# Fitting a minibinder to a Methanobrevibacter lysozyme

A tryptophan, with its broad indole ring, marks a largely helical site on the lysozyme of Methanobrevibacter sp. The target sequence, which may be a single domain of that protein, is paired here with an 82-residue minibinder. All the structures and binding effects described are computed, and none is measured.

Target sequence: MMIDELIRKYEGCKLKAYPDPATGGLPITIGWGSTKKPDGTNFALGETISQEVADMLLATYVKKNIEPVFDKIPYKLTEGQKTAIASLCYNVGVPSFLKSKCFSAMCKKDWAEMIRNWDWGFKQNLKGLFKRRIEELHYFIKDI

Starting binder: QKFSKKELIKLYKAVDELEEEDGDDDDDEDEEDEEILENGSPEEILSVLFYKFKKKAESNPELSEKARKVFDAIYELAMKIF

In silico complex, binder last:
């Protein structure tokens, strides 16, 4: 099981840089939704990358920004549980996750509270996020 | 692509039975839920099932195997609807 499996499923991959559809400009985005190069610099319009570079950008982000999250959880996570957390963190942002009731409940093994707060996008009725949240929970809960 | 109402009601009852003691109705939400189960869209029905599961899920220390099986049924429904 690859830790970025659900990220790959739900983010989609584009090999030519494009502007953020919401702003019509910055941030310039590429690959599996990458907005920064590993050195912190920006992508430019007209830039293209190979599939291998897109995969490396995702793996680098996961290693640098998401894997440290696993060390903050005071028990051993299964690969499925890491996959669930990685997808959630990539979608909602690591700072947002770390300050959430979902994260604190997860650390305490308060599963009911964790499940109640695994709900980013539900209030906005974002149907794509419903499916993603439920599948993330499936990956986490099946290994409890 | 569509579940029968019998199947949806059966799943709703399975979610409701996750409480161990006093499976009694401590909430008026059951009447509103039943209206959605009868008249709602598939998405509304899934929302009712999942929110009720979230309420009925066992708290600490562990999620029971019965609860995990019920969630798996909700997950399967979600993958067919969305």
């Amino acid at each position: 099981m690859m830790i970025d499996e659900l990220i790959r499923k739900y983010e989609g991959c584009k090999l030519k840089a494009y502007p953020d559809p919401a702003t019509g400009g910055l941030p310039i985005t590429i690959g599996w939704g990458s907005t920064k190069k590993p050195d912190g610099t920006n992508f430019a319009l007209g830039e293209t990358i190979s599939q291998e570079v897109a995969d490396m950008l995702l793996a680098t982000y996961v290693k640098k920004n998401i894997e440290p999250v696993f060390d903050k959880i005071p028990y051993k996570l299964t690969e499925g549980q890491k996959t669930a957390i990685a997808s959630l963190c990539y979608n909602v942002g690591v700072p947002s996750f770390l300050k959430s009731k979902c994260f604190s409940a997860m650390c305490k093994k308060d599963w009911a509270e964790m499940i109640r707060n695994w709900d980013w996008g539900f209030k906005q009725n974002l149907k794509g996020l419903f499916k993603r949240r439920i599948e993330e929970l499936h990956y986490f809960i099946k290994d409890i | 692509q569509k579940f029968s109402k019998k199947e949806l009601i059966k799943l709703y009852k399975a979610v409701d039975e996750l409480e161990e003691e006093d499976g009694d109705d401590d909430d008026d939400e059951d009447e509103e839920d039943e209206e959605i189960l009868e008249n709602g869209s598939p998405e509304e029905i899934l929302s009712v099932l999942f929110y009720k599961f979230k309420k009925k899920a066992e708290s600490n220390p562990e999620l029971s195997e019965k609860a995990r099986k019920v969630f798996d049924a909700i997950y399967e429904l979600a993958m067919k609807i969305f």

Each trial applies one or more swaps to the reference, the best design up to that point. Swaps are always in the binder, and every residue numbered above 100 belongs to the target.

## Trial 1

Problem: If you try p.Glu62Lys/p.Leu63Val, what outcome for binding do you anticipate?

Solution: A predicted decline, so the starting design remains the reference. In a binder loop, Glu62 grazes Trp111, while Leu63 rests against Trp111, Ile115 and Ile141. Valine may be too short to span this hydrophobic patch, but the variant has no reliable pose and the two swaps cannot be separated.

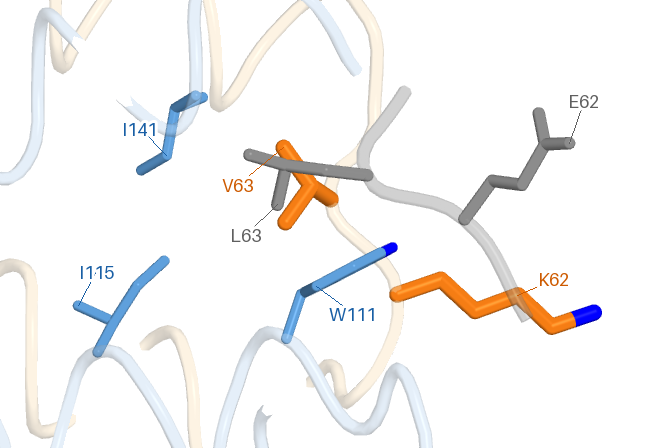
The swaps p.Glu62Lys/p.Leu63Val near Trp111, Ile115 and Ile141, with old side chains gray, new ones orange and target residues blue. Only one of the repeated predictions is pictured each time, with dashes for its possible hydrogen bonds; only those that persist from model to model count as bonds in the text.

## Trial 2

Problem: What's the likely effect of p.Leu46Tyr/p.Lys54Ala/p.Leu63Ile/p.Arg68Lys?

Solution: Likely a loss in binding. All four positions touch the target in the reference: Leu46 at Ile134, Lys54 at Ile115 and Arg116, Leu63 at the Trp111 patch, and Arg68 at Ile141. Alanine removes the long carbon chain that lysine lays against the target, one possible cause among several. The variant's placement is uncertain.

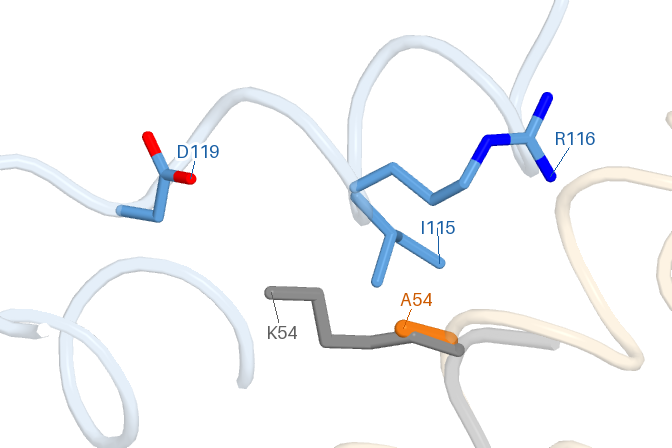
The swap p.Lys54Ala near Ile115, Arg116 and Asp119, with the variant laid onto the earlier pose.

## Trial 3

Problem: What do you expect if p.Asn60Gln/p.Tyr75Asn is applied to the binder?

Solution: Expect much weaker binding. Asn60, in a loop, has no lasting target contact, whereas Tyr75 on binder helix 4 covers Ile134, Glu135 and His138. Losing that ring is the more plausible cause, though the pair alone cannot prove it, and no dependable pose emerges.

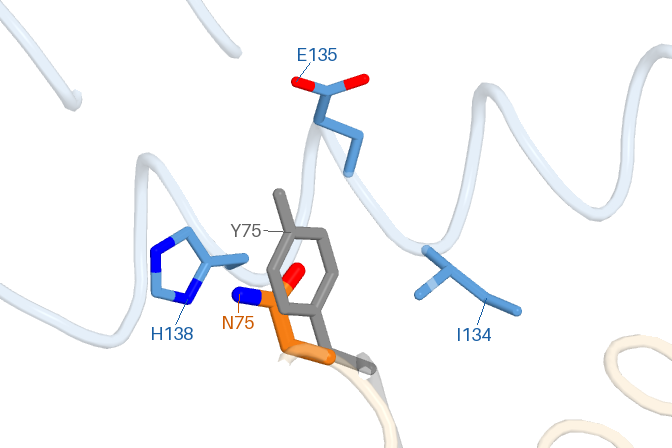
The swap p.Tyr75Asn beside Ile134, Glu135 and His138.

## Trial 4

Problem: Could you say whether p.Arg68Tyr is likely to hurt the interaction?

Solution: Yes, it likely hurts. Arg68 reaches from helix 4 to lie against Ile141, and with tyrosine there the binder cannot be placed with confidence. A stiff ring may be a poor substitute for arginine's long, flexible chain and charged tip.

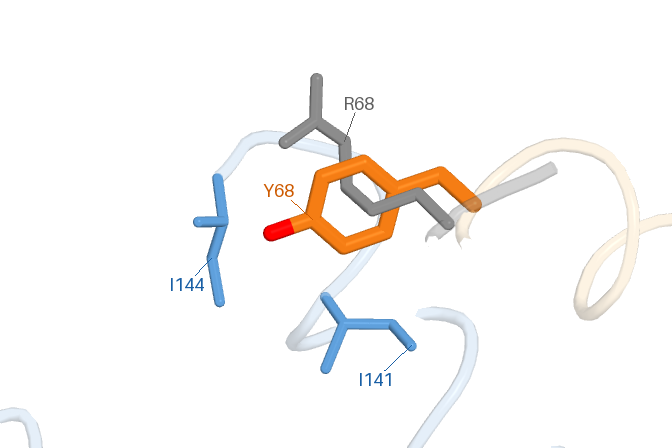
The swap p.Arg68Tyr near Ile141 and Ile144.

## Trial 5

Problem: Tell me plainly whether p.Lys54His/p.Met79Asn helps or harms binding.

Solution: It is predicted to do great harm. Lys54 on helix 3 lies along Ile115 and Arg116, and Met79 on helix 4 lies along Lys131 and Glu135. Both replacements are shorter and offer less aliphatic surface, so either could cost packing. No trustworthy pose is available to tell which matters more.

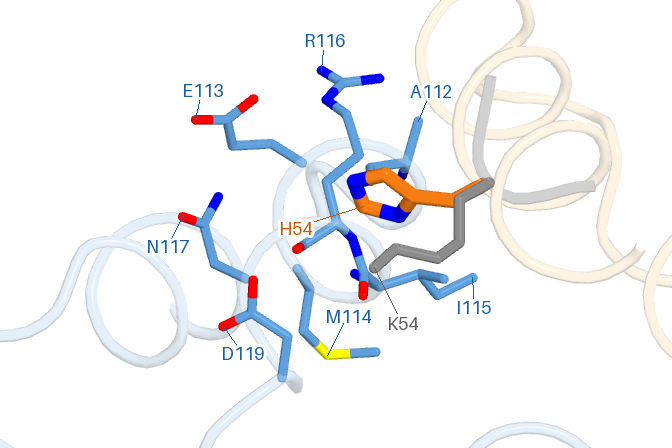
The swap p.Lys54His near Ile115, Arg116 and Asp119, with the variant laid onto the earlier pose.

## Trial 6

Problem: Estimate whether p.Tyr75Asn alone improves, impairs or maintains binding.

Solution: It likely impairs binding severely, and the pose again becomes uncertain. This swap is therefore enough to account for trial 3. Tyrosine can cover the nonpolar Ile134 while presenting a polar edge near Glu135 and His138, and a small amide probably cannot do both.

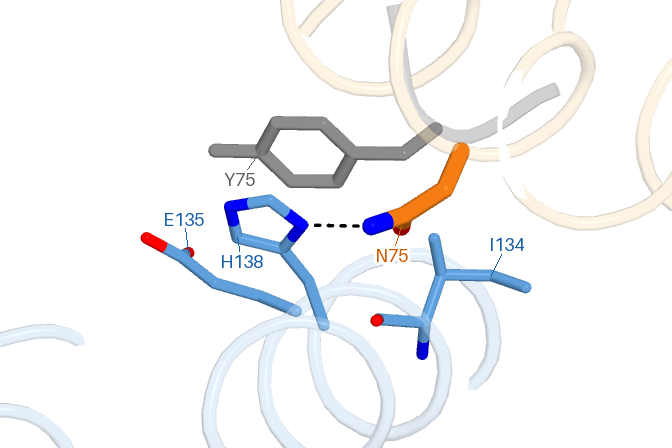
The single swap p.Tyr75Asn with Ile134, Glu135 and His138.

## Trial 7

Problem: If you try p.Lys13Arg/p.Glu62Lys, what outcome do you anticipate?

Solution: A predicted improvement, and this design becomes the reference. Position 13 on helix 1 has no steady contact before or after, and Lys62 gives up the faint touch that glutamate makes on Trp111. The contacts do not explain the gain. Since Lys62 is tolerated here, p.Leu63Val becomes the likelier cause of the decline in trial 1.

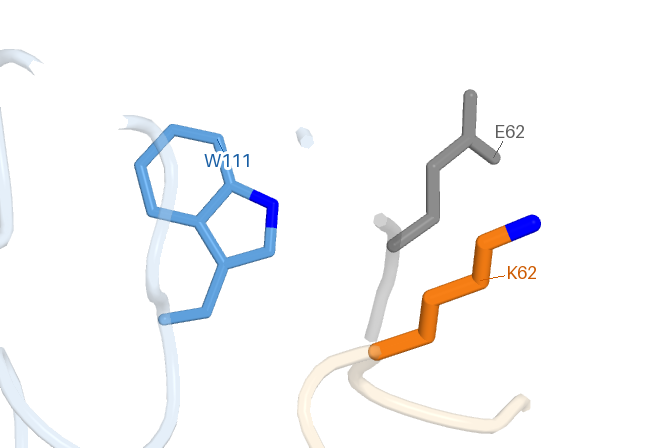
The swap p.Glu62Lys near Trp111.

## Trial 8

Problem: What's the likely effect of p.Glu58Trp/p.Arg68Asp/p.Phe71Tyr/p.Ala78Tyr?

Solution: Likely a large loss, with no settled pose. In the reference, Glu58 leans on Arg116 and Arg68 hydrogen-bonds to the Ile144 backbone. Phe71 nestles among Ile134, Leu137, His138 and Ile141, and Ala78 meets Ile134. Aspartate lacks arginine's reach and donor groups, an added hydroxyl may not suit Phe71's largely nonpolar surroundings, and big rings at 58 and 78 could crowd the interface. No single swap can be blamed.

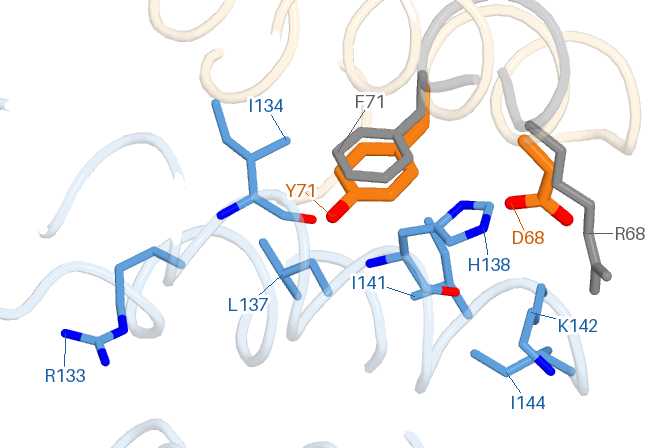
The swaps p.Arg68Asp/p.Phe71Tyr near Ile134, Leu137, His138, Ile141 and Ile144, with the variant laid onto the earlier pose.

## Trial 9

Problem: What do you expect from p.Pro61Ser?

Solution: Expect roughly unchanged binding, so the reference stays. The loop residue Pro61 only brushes Lys109, Trp111 and Ala112, whereas Ser61 forms a backbone-to-backbone hydrogen bond with Trp111. Elsewhere, Ser47 gains contact with Phe130 and Glu43 loses contact with Lys127. These small shifts may cancel out.

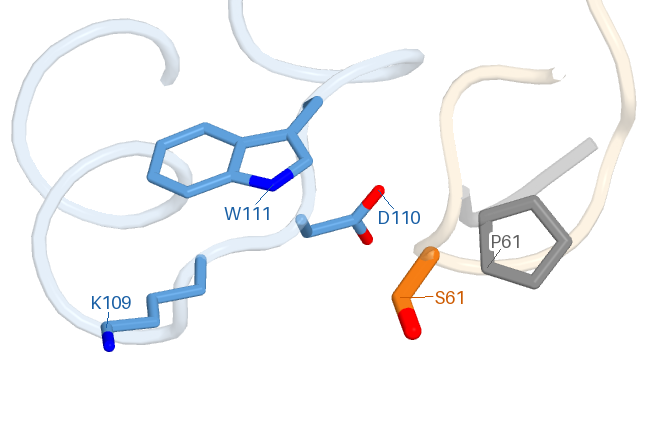
The swap p.Pro61Ser beside Lys109, Asp110 and Trp111.

## Trial 10

Problem: Is p.Glu58Leu likely to hurt the interaction?

Solution: No, it is predicted to help, and it is carried forward. Glu58 rests against Arg116, while Leu58 settles onto Ala112 and Ile115 and makes a backbone hydrogen bond to Arg116. A medium-sized aliphatic side chain appears to suit this nonpolar spot better than a carboxylate does. Phe50 also picks up Phe130, and Arg68 bonds to the Ile141 backbone, although Leu46 leaves Ile134.

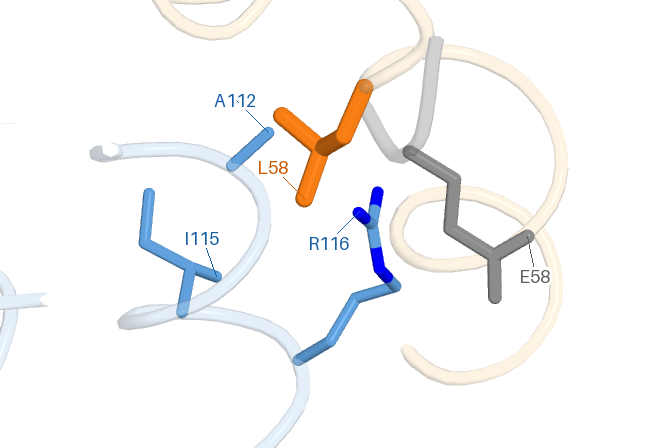
The swap p.Glu58Leu with Ala112, Ile115 and Arg116.

## Trial 11

Problem: Tell me plainly whether p.Lys54Tyr/p.Leu58Tyr/p.Asn60Leu/p.Tyr75His helps or harms.

Solution: It harms badly in the prediction, which gives no reliable pose. Lys54 in the reference forms a salt bridge with Asp119, something tyrosine cannot do. The variant also replaces the leucine on Ala112 and Ile115, shrinks the ring at 75 and changes Asn60, which merely skims Ala112. Several of these changes could contribute.

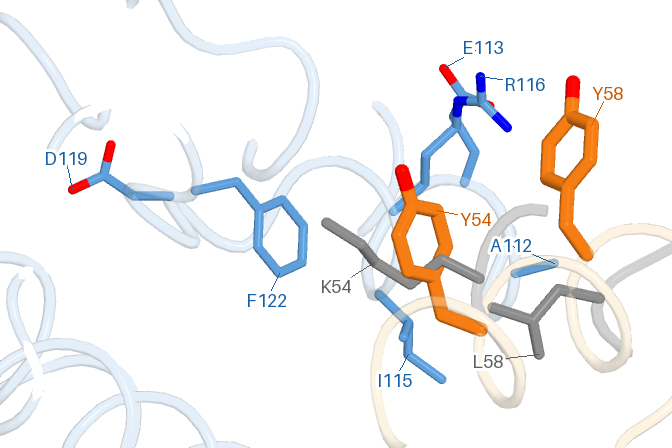
The swaps p.Lys54Tyr/p.Leu58Tyr near Ala112, Ile115, Arg116 and Asp119.

## Trial 12

Problem: Estimate whether p.Phe71Asn improves, impairs or maintains binding.

Solution: It likely impairs binding greatly. Phe71 sits against Ile134, Leu137, His138 and Ile141, on the face of one target helix. Asparagine would probably leave this surface poorly covered and put an amide among nonpolar groups. This swap alone is enough to make the binder's placement uncertain.

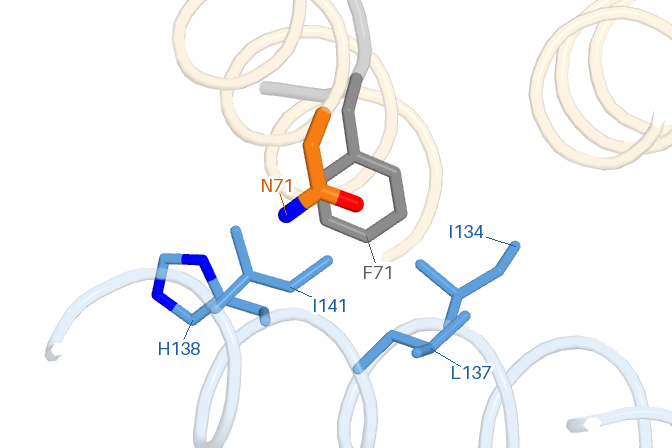
The swap p.Phe71Asn among Ile134, Leu137, His138 and Ile141.

## Trial 13

Problem: If you try p.Ala57Leu/p.Pro61Ser, what outcome do you anticipate?

Solution: A predicted improvement, giving a new reference. Ala57 has no steady contact in the previous design, but Leu57 reaches Ala112 and Ile115 and makes a backbone hydrogen bond to Arg116. Leu58 gives up its own Arg116 bond and its Ala112 contact. Ser61 only grazes Trp111, losing proline's packing on Asp110 and its backbone bonds with Trp111 and Ala112. Leu57 is the likelier source of the gain, though it is not tested alone.

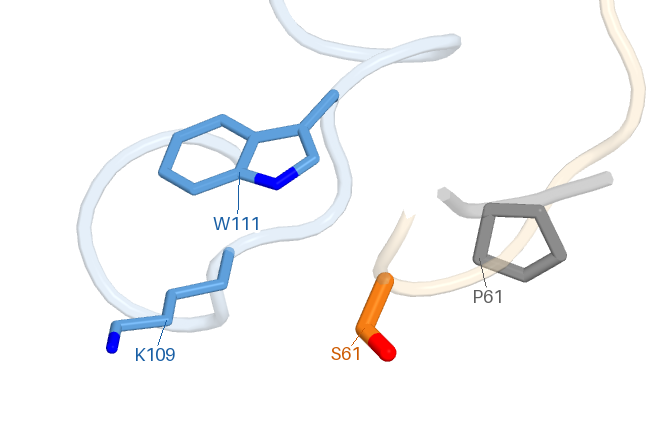
The swap p.Pro61Ser near Lys109 and Trp111, with the old binder laid onto the new pose.

## Trial 14

Problem: What's the likely effect of p.Leu63Tyr/p.Tyr75Arg?

Solution: Likely a steep loss. Leu63 fits against Ile115 and Ile141, where tyrosine may be too bulky. Arginine at 75 might pair with Glu135, but it lacks the aromatic ring that covers Ile134 and His138. With two swaps and no dependable pose, both explanations remain tentative.

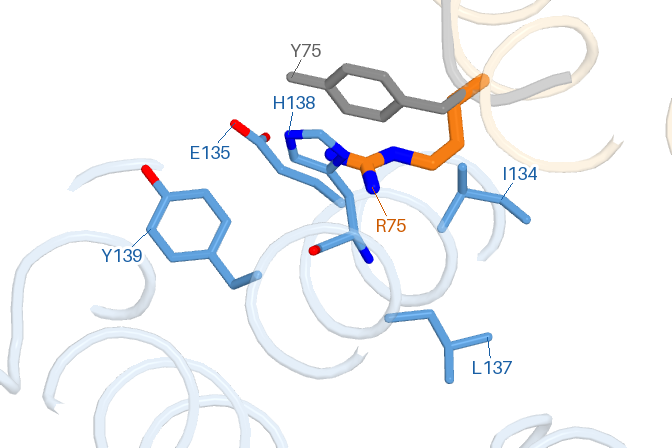
The swap p.Tyr75Arg near Ile134, Glu135 and His138, with the variant laid onto the earlier pose.

## Trial 15

Problem: What do you expect from p.Val48Leu?

Solution: Expect about the same binding, and the swap is not kept. Although position 48 lies on helix 3, which faces the target, neither valine nor leucine makes a lasting contact there. The extra carbon apparently adds nothing to the interface.

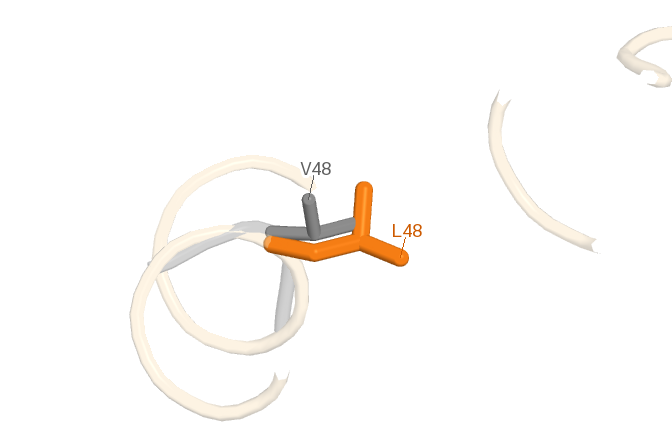
The swap p.Val48Leu, with no target residue close enough to be drawn.

## Trial 16

Problem: Is p.Glu7Asp/p.Ser47Ile/p.Leu63Ile/p.Ala78Thr likely to hurt the interaction?

Solution: No, it should help, and all four swaps enter the reference. Ser47 hardly reaches Phe130, whereas Ile47 presses on both Leu126 and Phe130. Thr78 keeps alanine's contact with Ile134 and adds Phe130 and Lys131. Ile63 holds Ile141 and trades Ile115 for Trp111, Arg68 stops packing against Ile144, and position 7 stays away from the target. Fuller coverage of Phe130 from both binder helices plausibly explains the gain, but no swap is isolated.

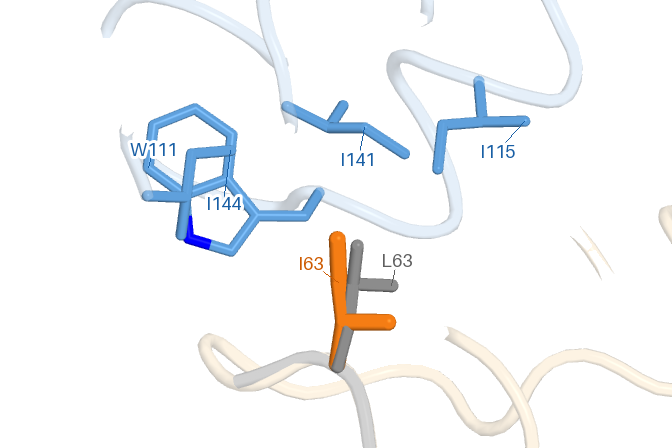
The swap p.Leu63Ile with Trp111, Ile115, Ile141 and Ile144.

## Trial 17

Problem: Tell me plainly whether p.Ile47Asn/p.Lys54Trp/p.Lys62Trp/p.Ile63Leu helps or harms.

Solution: It is predicted to harm considerably. Asn47 loses Leu126 and only skims Phe130. Trp54 still lies on Ile115 and Arg116, but lacks lysine's salt bridge to Asp119 and its hydrogen bond to the Arg116 backbone. Leu63 keeps Trp111 without Ile141, and Trp62, like the lysine, just brushes Trp111. Elsewhere, Phe50 exchanges Ile115 for Trp120, and Ser61 loses a backbone bond to Trp111. Lost packing and lost polar bonds probably both contribute.

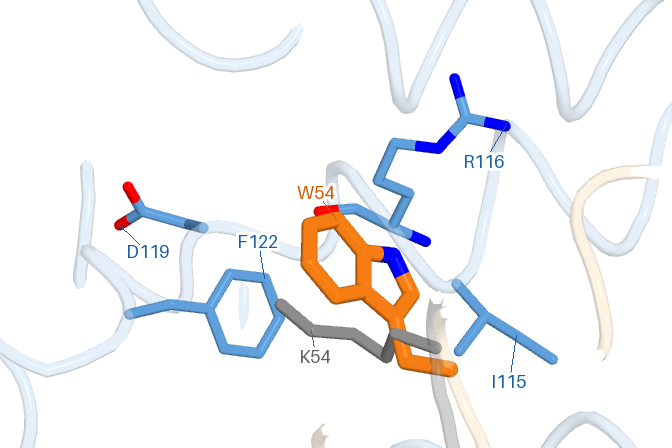
The swap p.Lys54Trp near Ile115, Arg116, Asp119 and Phe122.

## Trial 18

Problem: Estimate whether p.Glu34Arg/p.Tyr51Asn improves, impairs or maintains binding.

Solution: It likely maintains binding, and the reference stands. Position 34 on helix 2 has no steady contact either way. Tyr51 on helix 3 hydrogen-bonds to Asp119 and rests on Lys123, and asparagine does neither. Those contacts seem dispensable, unless the swap at 34 offsets their loss.

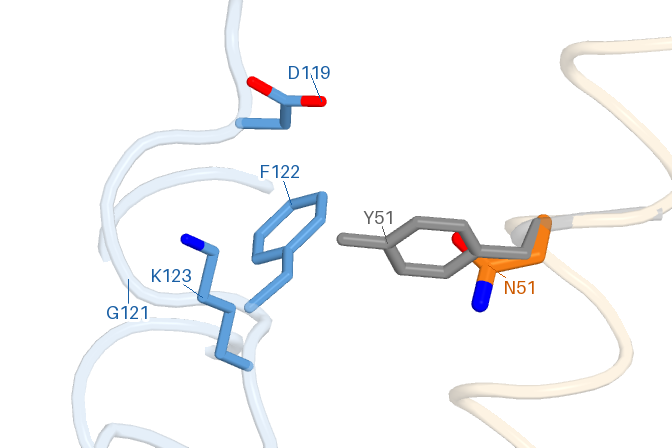
The swap p.Tyr51Asn near Asp119, Phe122 and Lys123.

## Trial 19

Problem: If you try p.Ile47Leu/p.Phe71Leu/p.Tyr75Asn/p.Thr78Met, what outcome do you anticipate?

Solution: A sharp predicted decline, with no reliable pose. Both aromatic rings that helix 4 lays over Ile134 and His138 are removed, and the two side chains at 47 and 78 that flank Phe130 change shape. Since p.Tyr75Asn is very damaging alone in trial 6, it could explain this result, and little can be concluded about the others.

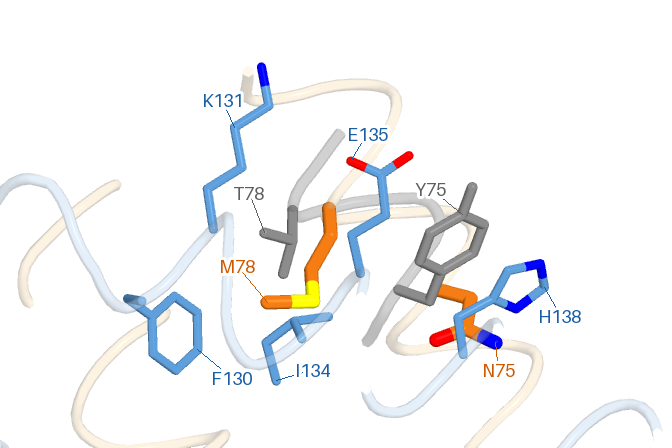
The swaps p.Tyr75Asn/p.Thr78Met near Phe130, Lys131, Ile134, Glu135 and His138, with the variant laid onto the earlier pose.

## The final design

The best design comes from trial 16 and carries p.Glu7Asp/p.Lys13Arg/p.Ser47Ile/p.Ala57Leu/p.Glu58Leu/p.Pro61Ser/p.Glu62Lys/p.Leu63Ile/p.Ala78Thr. It is predicted to bind far better than the start, with a confidently modelled interface.

Final binder: QKFSKKDLIKLYRAVDELEEEDGDDDDDEDEEDEEILENGSPEEILIVLFYKFKKKLLSNSKISEKARKVFDAIYELTMKIF

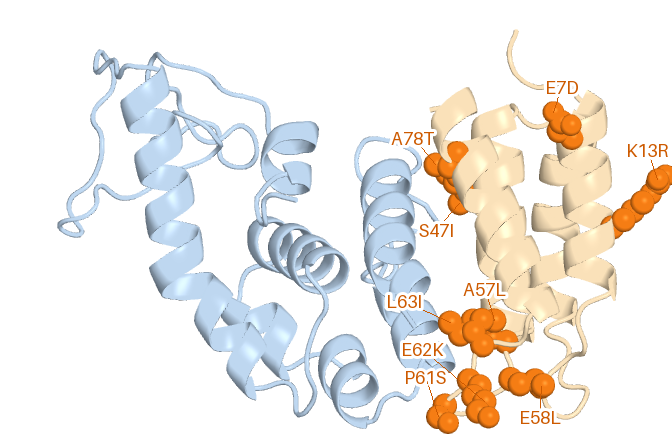
The final complex, with the target pale blue, the binder pale orange and side chains that differ from the start as orange spheres.

## What this target wants

The predictions favor aromatic side chains on binder helix 4, with Phe71 and Tyr75 covering the target surface from Ile134 to Ile141. Single swaps support both, as they do Arg68, which bonds to the backbone of Ile141 and Ile144 in the final model.

Around this core, the predictions favor medium-sized aliphatic residues: leucines at 57 and 58 by Ala112 and Ile115, Ile63 against Trp111 and Ile141, and Ile47 on Leu126 and Phe130, joined by Thr78. Among these, only Leu58 shows its benefit alone. Phe50, never swapped, bridges Ile115, Phe130, Ile134 and Leu137.

Lysine seems preferred at 54, where it combines packing with a salt bridge to Asp119, although it is only ever replaced alongside other swaps. The final model also pairs binder Glu21 with Arg116 and binder Asp33 with Lys123, both untested. Positions 48, 51 and 61 appear more forgiving.

The predictions argue most clearly against a small polar residue such as asparagine at 71 or 75, and against tyrosine at 68. More tentatively, they disfavor bulky rings at 54, 58, 63 and 78, and shortening the side chains at 54, 63 or 79.